# Mutations in a minibinder against an Rrf2 family regulator

The target was an Rrf2 family transcriptional regulator from Candidatus Wirthbacteria.

Target sequence: MKLTTEEGYALRAMVFLAKQTEEDHAFSLTEIAKVEKLPLHFLEQIFIKLRRQELVISLRGALGGYRLSRPAELISAFDVMQAVGDTVSLLDCNRDFCPQGDCSMSPFLLKLQHTITTTLQGTSLHALANPTL

Starting binder sequence: SWAALRSLSPPQLAVAAKAALKALRELMEENNGDDGDDGDDSLEELIERAIDRALDFVRFVFGN

This is the structural model for those sequences.
Amino acid sequence: MKLTTEEGYALRAMVFLAKQTEEDHAFSLTEIAKVEKLPLHFLEQIFIKLRRQELVISLRGALGGYRLSRPAELISAFDVMQAVGDTVSLLDCNRDFCPQGDCSMSPFLLKLQHTITTTLQGTSLHALANPTL
Amino acid sequence: SWAALRSLSPPQLAVAAKAALKALRELMEENNGDDGDDGDDSLEELIERAIDRALDFVRFVFGN
Repeated sequence: MKLTTEEGYALRAMVFLAKQTEEDHAFSLTEIAKVEKLPLHFLEQIFIKLRRQELVISLRGALGGYRLSRPAELISAFDVMQAVGDTVSLLDCNRDFCPQGDCSMSPFLLKLQHTITTTLQGTSLHALANPTL
Repeated sequence: SWAALRSLSPPQLAVAAKAALKALRELMEENNGDDGDDGDDSLEELIERAIDRALDFVRFVFGN
């Protein structure tokens, strides 16, 4: 569970940015940390990764900060998670899942993981920021 | 915990599903290698714990 902490912080920060209606307004990490009650040092590390993957852009100066690099509809939950976390974590079939050593469950588990990955790739930050009724 | 899953929107459920799979893998590794838990948790018990961890993650991310 603790290994997904960066993914959680990143998703919270990115969903916060996706909820903002003023597209030109940039938010400093201090502002994001205060509003979302997140550790500033974690946000600094996370936003280095998010910027490296071009999910956010940084603006310099007194009115500087971060904003989404593109519309929230064009950034997926998968993009955010992959940028800061584990890119692919296949569920390994071992003797505990397959007691006879024949891993007949492995195709099912791989298909399940693929389906979840594909669904996350189709899940935009916009959708996360605006849940459907 | 199943009732809590039903309250999630489809996007939130996708996030929860990924978190549950990761939690399940971690719990499976703990169950096999950790001498601090000598109980033989069933797969069903590990799945329930994974779902609970996934719900905590979703509540952390979305405030649900």

All structures and binding outcomes described here were predicted computationally rather than measured.

## Step 1: A3E and K22R

In this binder, A3E with K22R made little difference to predicted binding, so the starting design remained the template, the best design so far. Binder position 3, in helix 1, had no consistent target contact before or after. In helix 2, R22 only grazed target L3, T4 and D86, as the similarly charged lysine had.

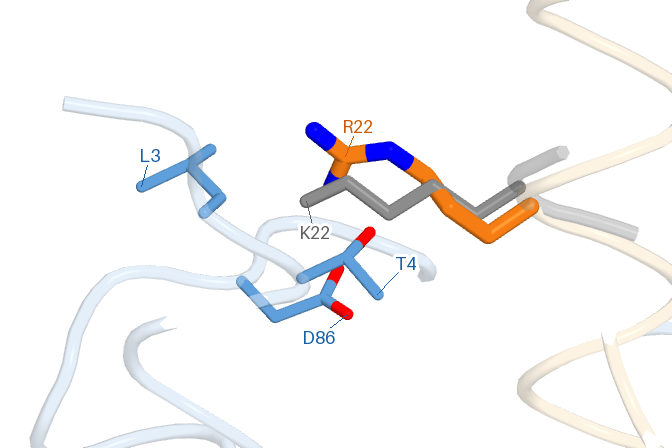
K22R near target L3, T4 and D86, with the old side chain gray, the new one orange and target residues blue. Dashes in these pictures mark polar contacts in a single prediction; a bond that most other predictions lack is treated as absent in the text.

## Step 2: A14L and F62L

With A14L and F62L, predicted binding weakened, and both were discarded. Binder A14 had lain close to target I116, T119, L120 and T123, while F62 in helix 3 rested against target L128. The mutant could not be placed reliably. Leucine may have crowded the space around position 14, but neither mutation was tested alone.

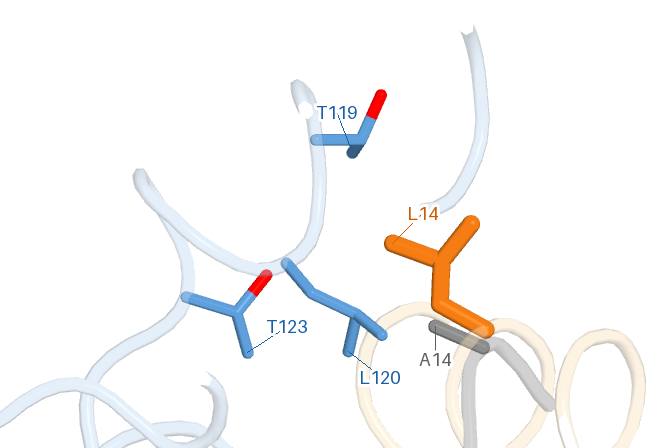
A14L with target T119, L120 and T123.

## Step 3: K18Y and R53Y

In the predictions, K18Y with R53Y appeared to boost binding greatly, and this design became the template. Binder K18 had formed a salt bridge with target E7 while lying against M81 and L120. Y18 instead packed among target F78, M81, L90, I116 and L120, a hydrophobic patch that plausibly suited a ring better than a charge. Binder K22 took over the salt bridge.

In helix 3, R53 had only brushed target M1, whereas Y53 contacted target M1 and L3 and hydrogen-bonded to the L3 backbone. Either tyrosine could have contributed to the gain.

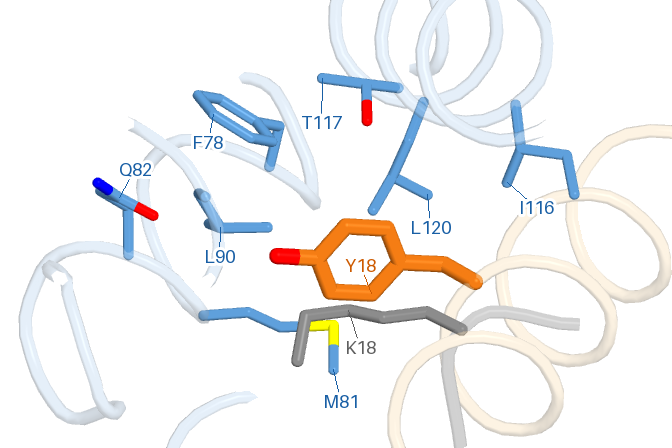
K18Y with target F78, M81, L90, I116 and L120.

## Step 4: F60V

F60V, when placed in the template, shifted modelled binding favorably and was kept. Near the end of binder helix 3, F60 had contacted target G8, Y9, R12 and L38. Valine retained the packing on G8 and Y9 and a backbone hydrogen bond to R12, and binder K22 gained contact with target L90. A compact side chain may have fitted more comfortably against this target helix.

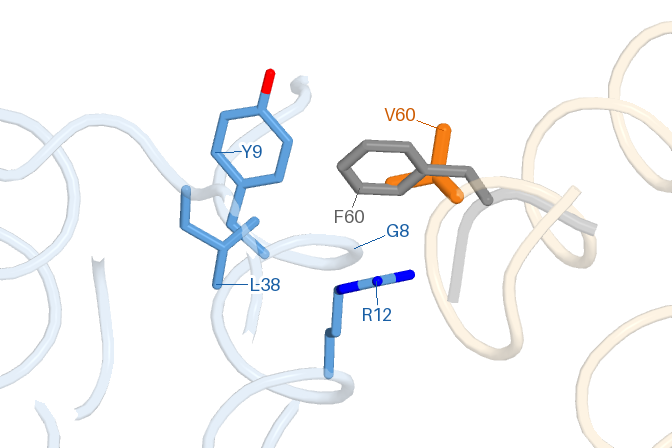
F60V with target G8, Y9, R12 and L38.

## Step 5: R25H and Y53K

When R25H and Y53K were applied, computed binding went up, and both entered the template. In helix 2, H25 preserved the arginine's packing on target L90 and its hydrogen bond to that residue's backbone, while exchanging target L91 for M1 and F97. K53 largely gave up the tyrosine's contact with target L3, which binder A19 now met. Binder A14 and V15 also gained target T123 and L120, respectively. A ring at position 53 thus seemed dispensable, although the two mutations' effects were not separated.

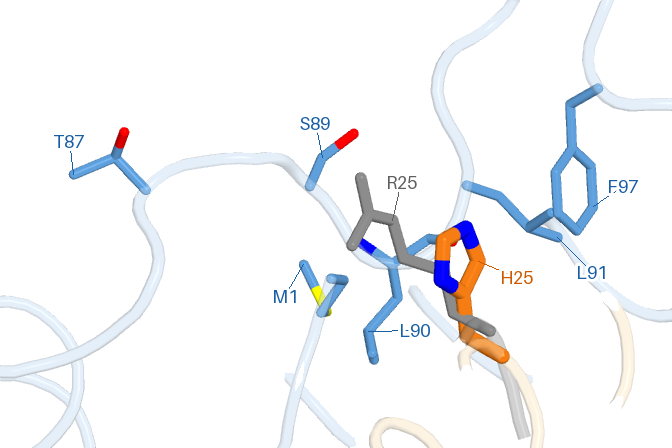
R25H with target M1, L90, L91 and F97.

## Step 6: F57M and V61R

Once F57M and V61R were made, the binder was predicted to grip the target far more loosely, and neither was retained. In helix 3, F57 had contacted target L3, E7, G8 and M81, and V61 had contacted target G8 and L11. No reliable binding arrangement emerged for the mutant. Losing the ring, bringing a long charged side chain to a nonpolar spot, or both could have been responsible.

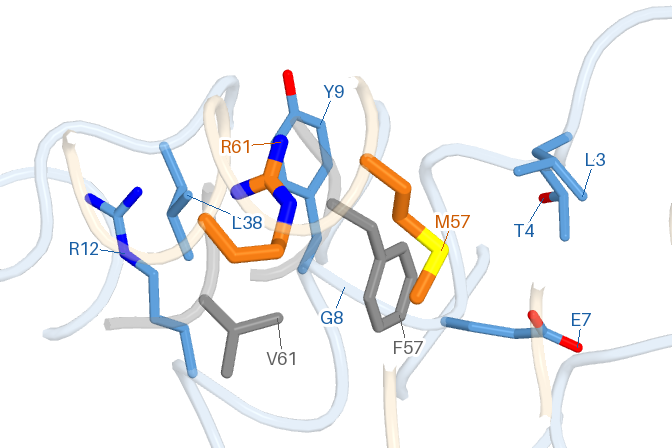
F57M and V61R with target L3, E7, G8, Y9 and R12.

## Step 7: F57A

In this binder, F57A sharply reduced predicted binding and was rejected. Alanine lost the ring's packing against target L3, E7, G8 and M81 and only skimmed T4. The binder shifted, gaining contacts that included target F108 and L109, while its P11 and A14 lost their packing on target A127, L128 and T123. This single mutation suggested that F57 helped seat the whole binder.

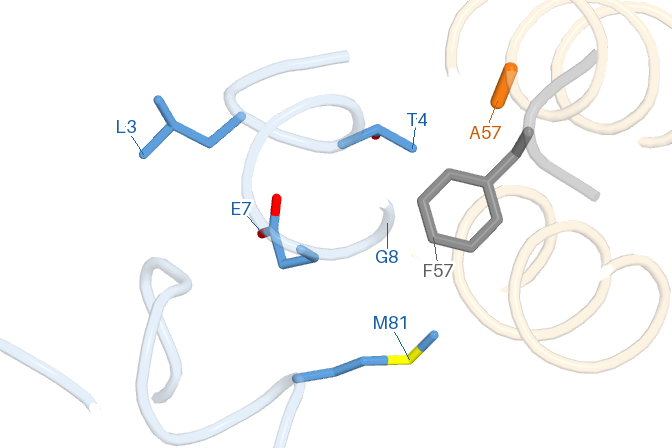
F57A with target L3, T4, E7, G8 and M81.

## Step 8: Y18F

With Y18F, modelled binding held about steady, and the template kept tyrosine. Both rings contacted target F78, M81, I116, T117 and L120. The hydroxyl therefore seemed to add little, consistent with a mainly hydrophobic role for binder position 18.

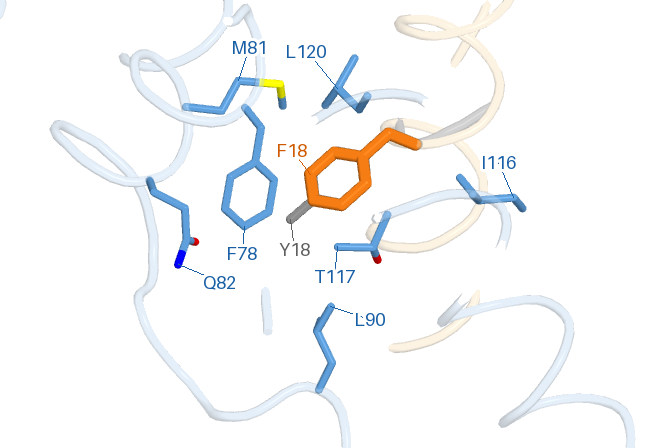
Y18F with target F78, M81, I116, T117 and L120.

## Step 9: Y18R

In the predictions, Y18R appeared to compromise binding severely, and it was dropped. The mutation removed the binder ring that had sat among target F78, M81, I116, T117 and L120, and the resulting complex was too uncertain to assign contacts. Arginine's charge was probably a poor match for this largely nonpolar surface.

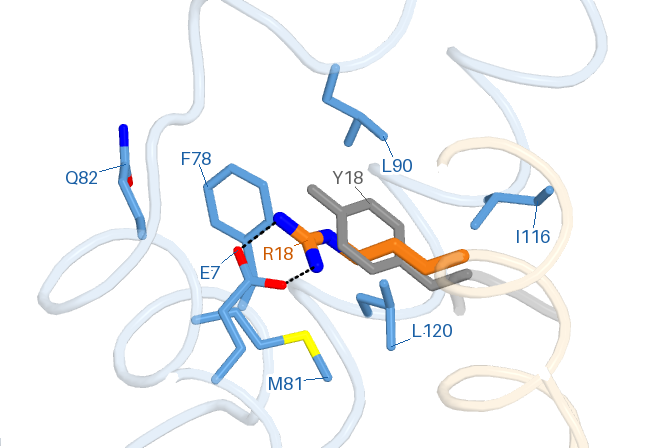
Y18R with target E7, F78, M81, I116 and L120.

## Step 10: Y18F and L43I

Y18F and L43I, when placed in the template, left computed binding about where it was and were not adopted. F18 again reproduced the tyrosine's contacts. Binder L43, in helix 3, had scarcely reached target M105, and isoleucine had no consistent partner, so there was apparently little to lose.

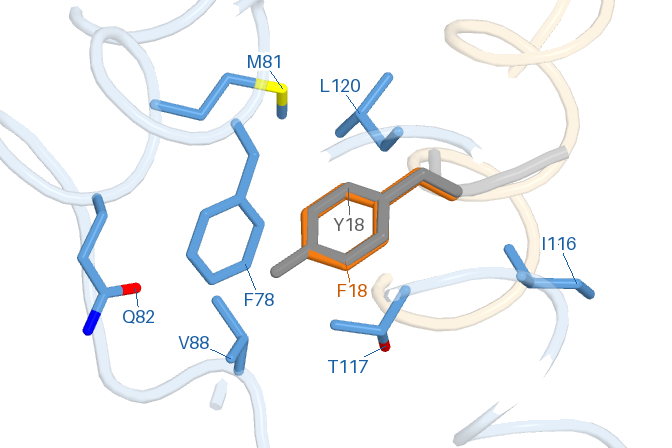
Y18F with target F78, M81, V88, I116 and L120.

## Step 11: K22F

When K22F was applied, predicted binding went down, and lysine stayed. In the template, binder K22 lay against target M1 and L3, hydrogen-bonded to the K2 backbone and formed a salt bridge with E7. Phenylalanine contacted target K2, L3 and L90 but could supply neither polar interaction, which likely explained the decline. Binder V15 also lost contact with target L120.

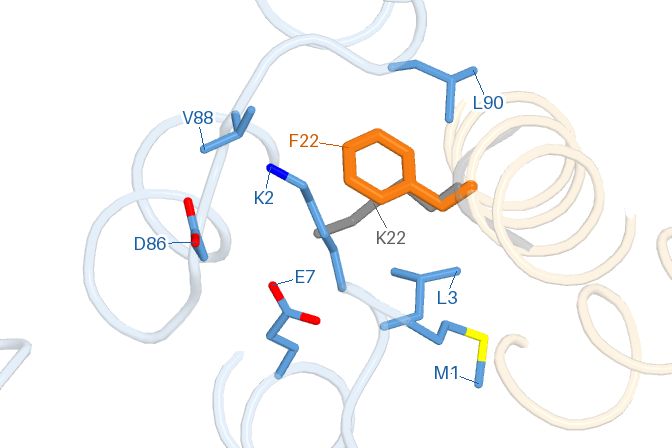
K22F with target M1, K2, L3, E7 and L90.

## Step 12: P11A and H25F

Once P11A and H25F were made, the binder was expected to grip about as tightly as the template, which was left unchanged. Early in helix 2, A11 maintained the proline's contacts with target A127 and L128. Binder F25 still met target M1 and L90 but lost F97 and the hydrogen bond to the L90 backbone. Those interactions may have been minor, unless the mutations offset each other.

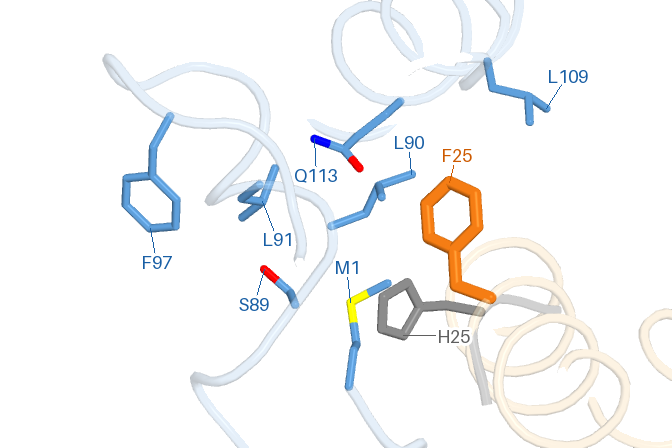
H25F with target M1, L90, L91 and F97.

## Step 13: L21Y and V60A

In this binder, L21Y with V60A greatly reduced modelled binding, and the pair was discarded. In helix 2, Y21 kept the leucine's contacts with target Q113 and I116 and added F97 and L112. Binder A60 retained the backbone hydrogen bond to target R12 but no longer packed against G8 and Y9. Binder V61 gained contact with target R12, while binder Y18 lost target T117 and binder G63 lost its backbone hydrogen bond to R12. The added contacts evidently did not compensate.

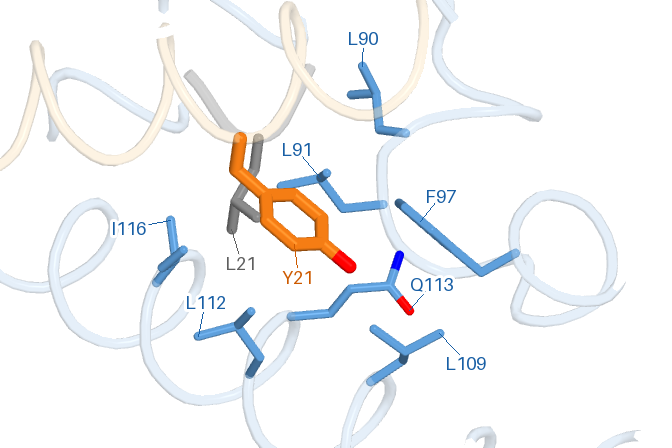
L21Y with target F97, L112, Q113 and I116.

## Step 14: V60A

With V60A alone, predicted binding weakened, and valine was retained. Alanine lost the packing on target G8 and Y9, and neither binder position 60 nor G63 kept its backbone hydrogen bond to target R12. Alanine was probably too small for a site where valine had also outperformed the bulkier phenylalanine. The decline was milder than in step 13, suggesting that L21Y had carried its own cost there.

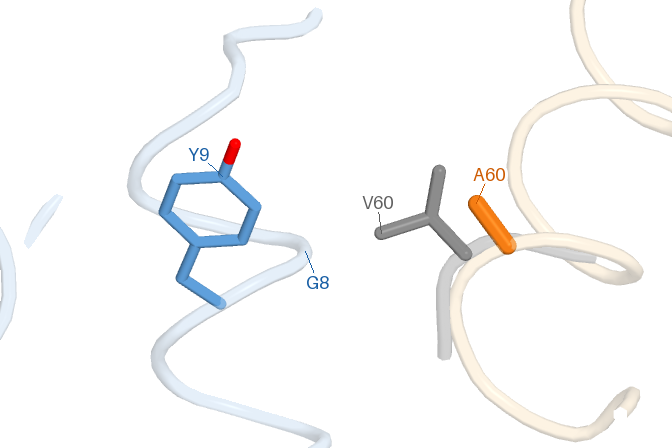
V60A with target G8 and Y9.

## Step 15: N32L and F62T

In the predictions, N32L with F62T appeared roughly neutral, and neither was carried forward. At the end of binder helix 2, L32 packed against target P99, which asparagine had hardly touched. Binder T62 lost the phenylalanine's contact with target L128, and binder G63 lost its hydrogen bond to target R12. These gains and losses may have been small or may have cancelled.

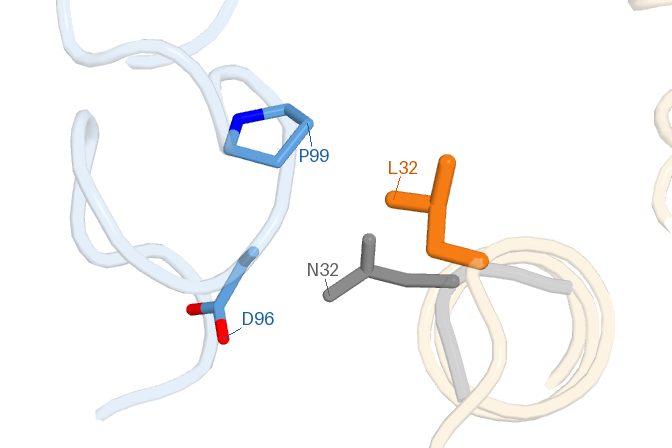
N32L with target D96 and P99.

## Step 16: P11V and F62V

P11V and F62V, when placed in the template, shifted computed binding very unfavorably and were rejected. Binder P11 had contacted target A127 and L128, sharing the latter with binder F62. The mutant could not be positioned with confidence. Both positions had tolerated other mutations in separate steps, so disturbing them together may have mattered, but the contacts did not establish a cause.

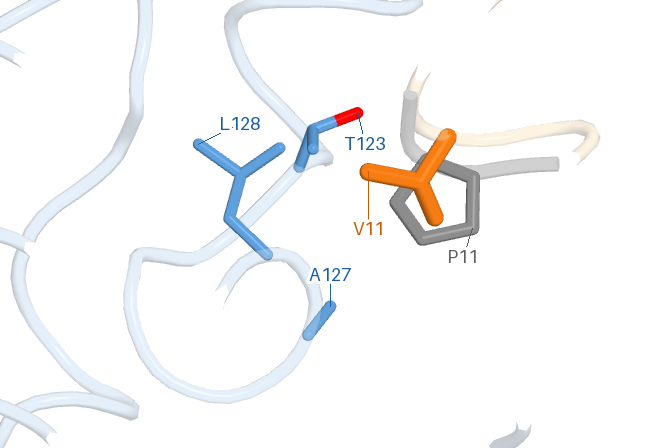
P11V with target T123, A127 and L128.

## Final design: K18Y, R25H, R53K and F60V

The best design was the template established in step 5. It had a confidently modelled interface and was predicted to bind far better than the starting binder.

Final binder sequence: SWAALRSLSPPQLAVAAYAALKALHELMEENNGDDGDDGDDSLEELIERAIDKALDFVRVVFGN

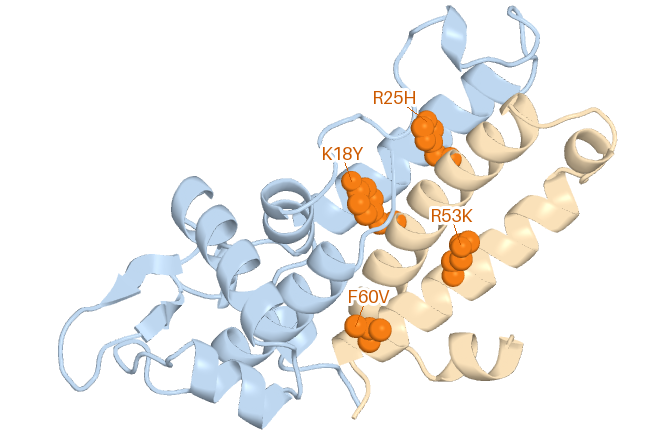
The final complex, with the target pale blue, the binder pale orange and side chains that differ from the start as orange spheres.

The predictions favored two aromatic anchors on the binder: tyrosine or phenylalanine at position 18, against the hydrophobic patch around target F78, M81, I116 and L120, and phenylalanine at 57, against target L3, E7, G8 and M81. They also favored lysine at 22, pairing with target E7, and a medium-sized valine at 60, against target G8 and Y9. Histidine or phenylalanine was accommodated at 25, though only paired mutations tested this.

The predictions argued against arginine at binder position 18, alanine at 57 or 60, and trading the charge at 22 for a ring. Less certainly, because the evidence came from pairs, they discouraged extra bulk at 14 or 21, arginine at 61, and valines at both 11 and 62.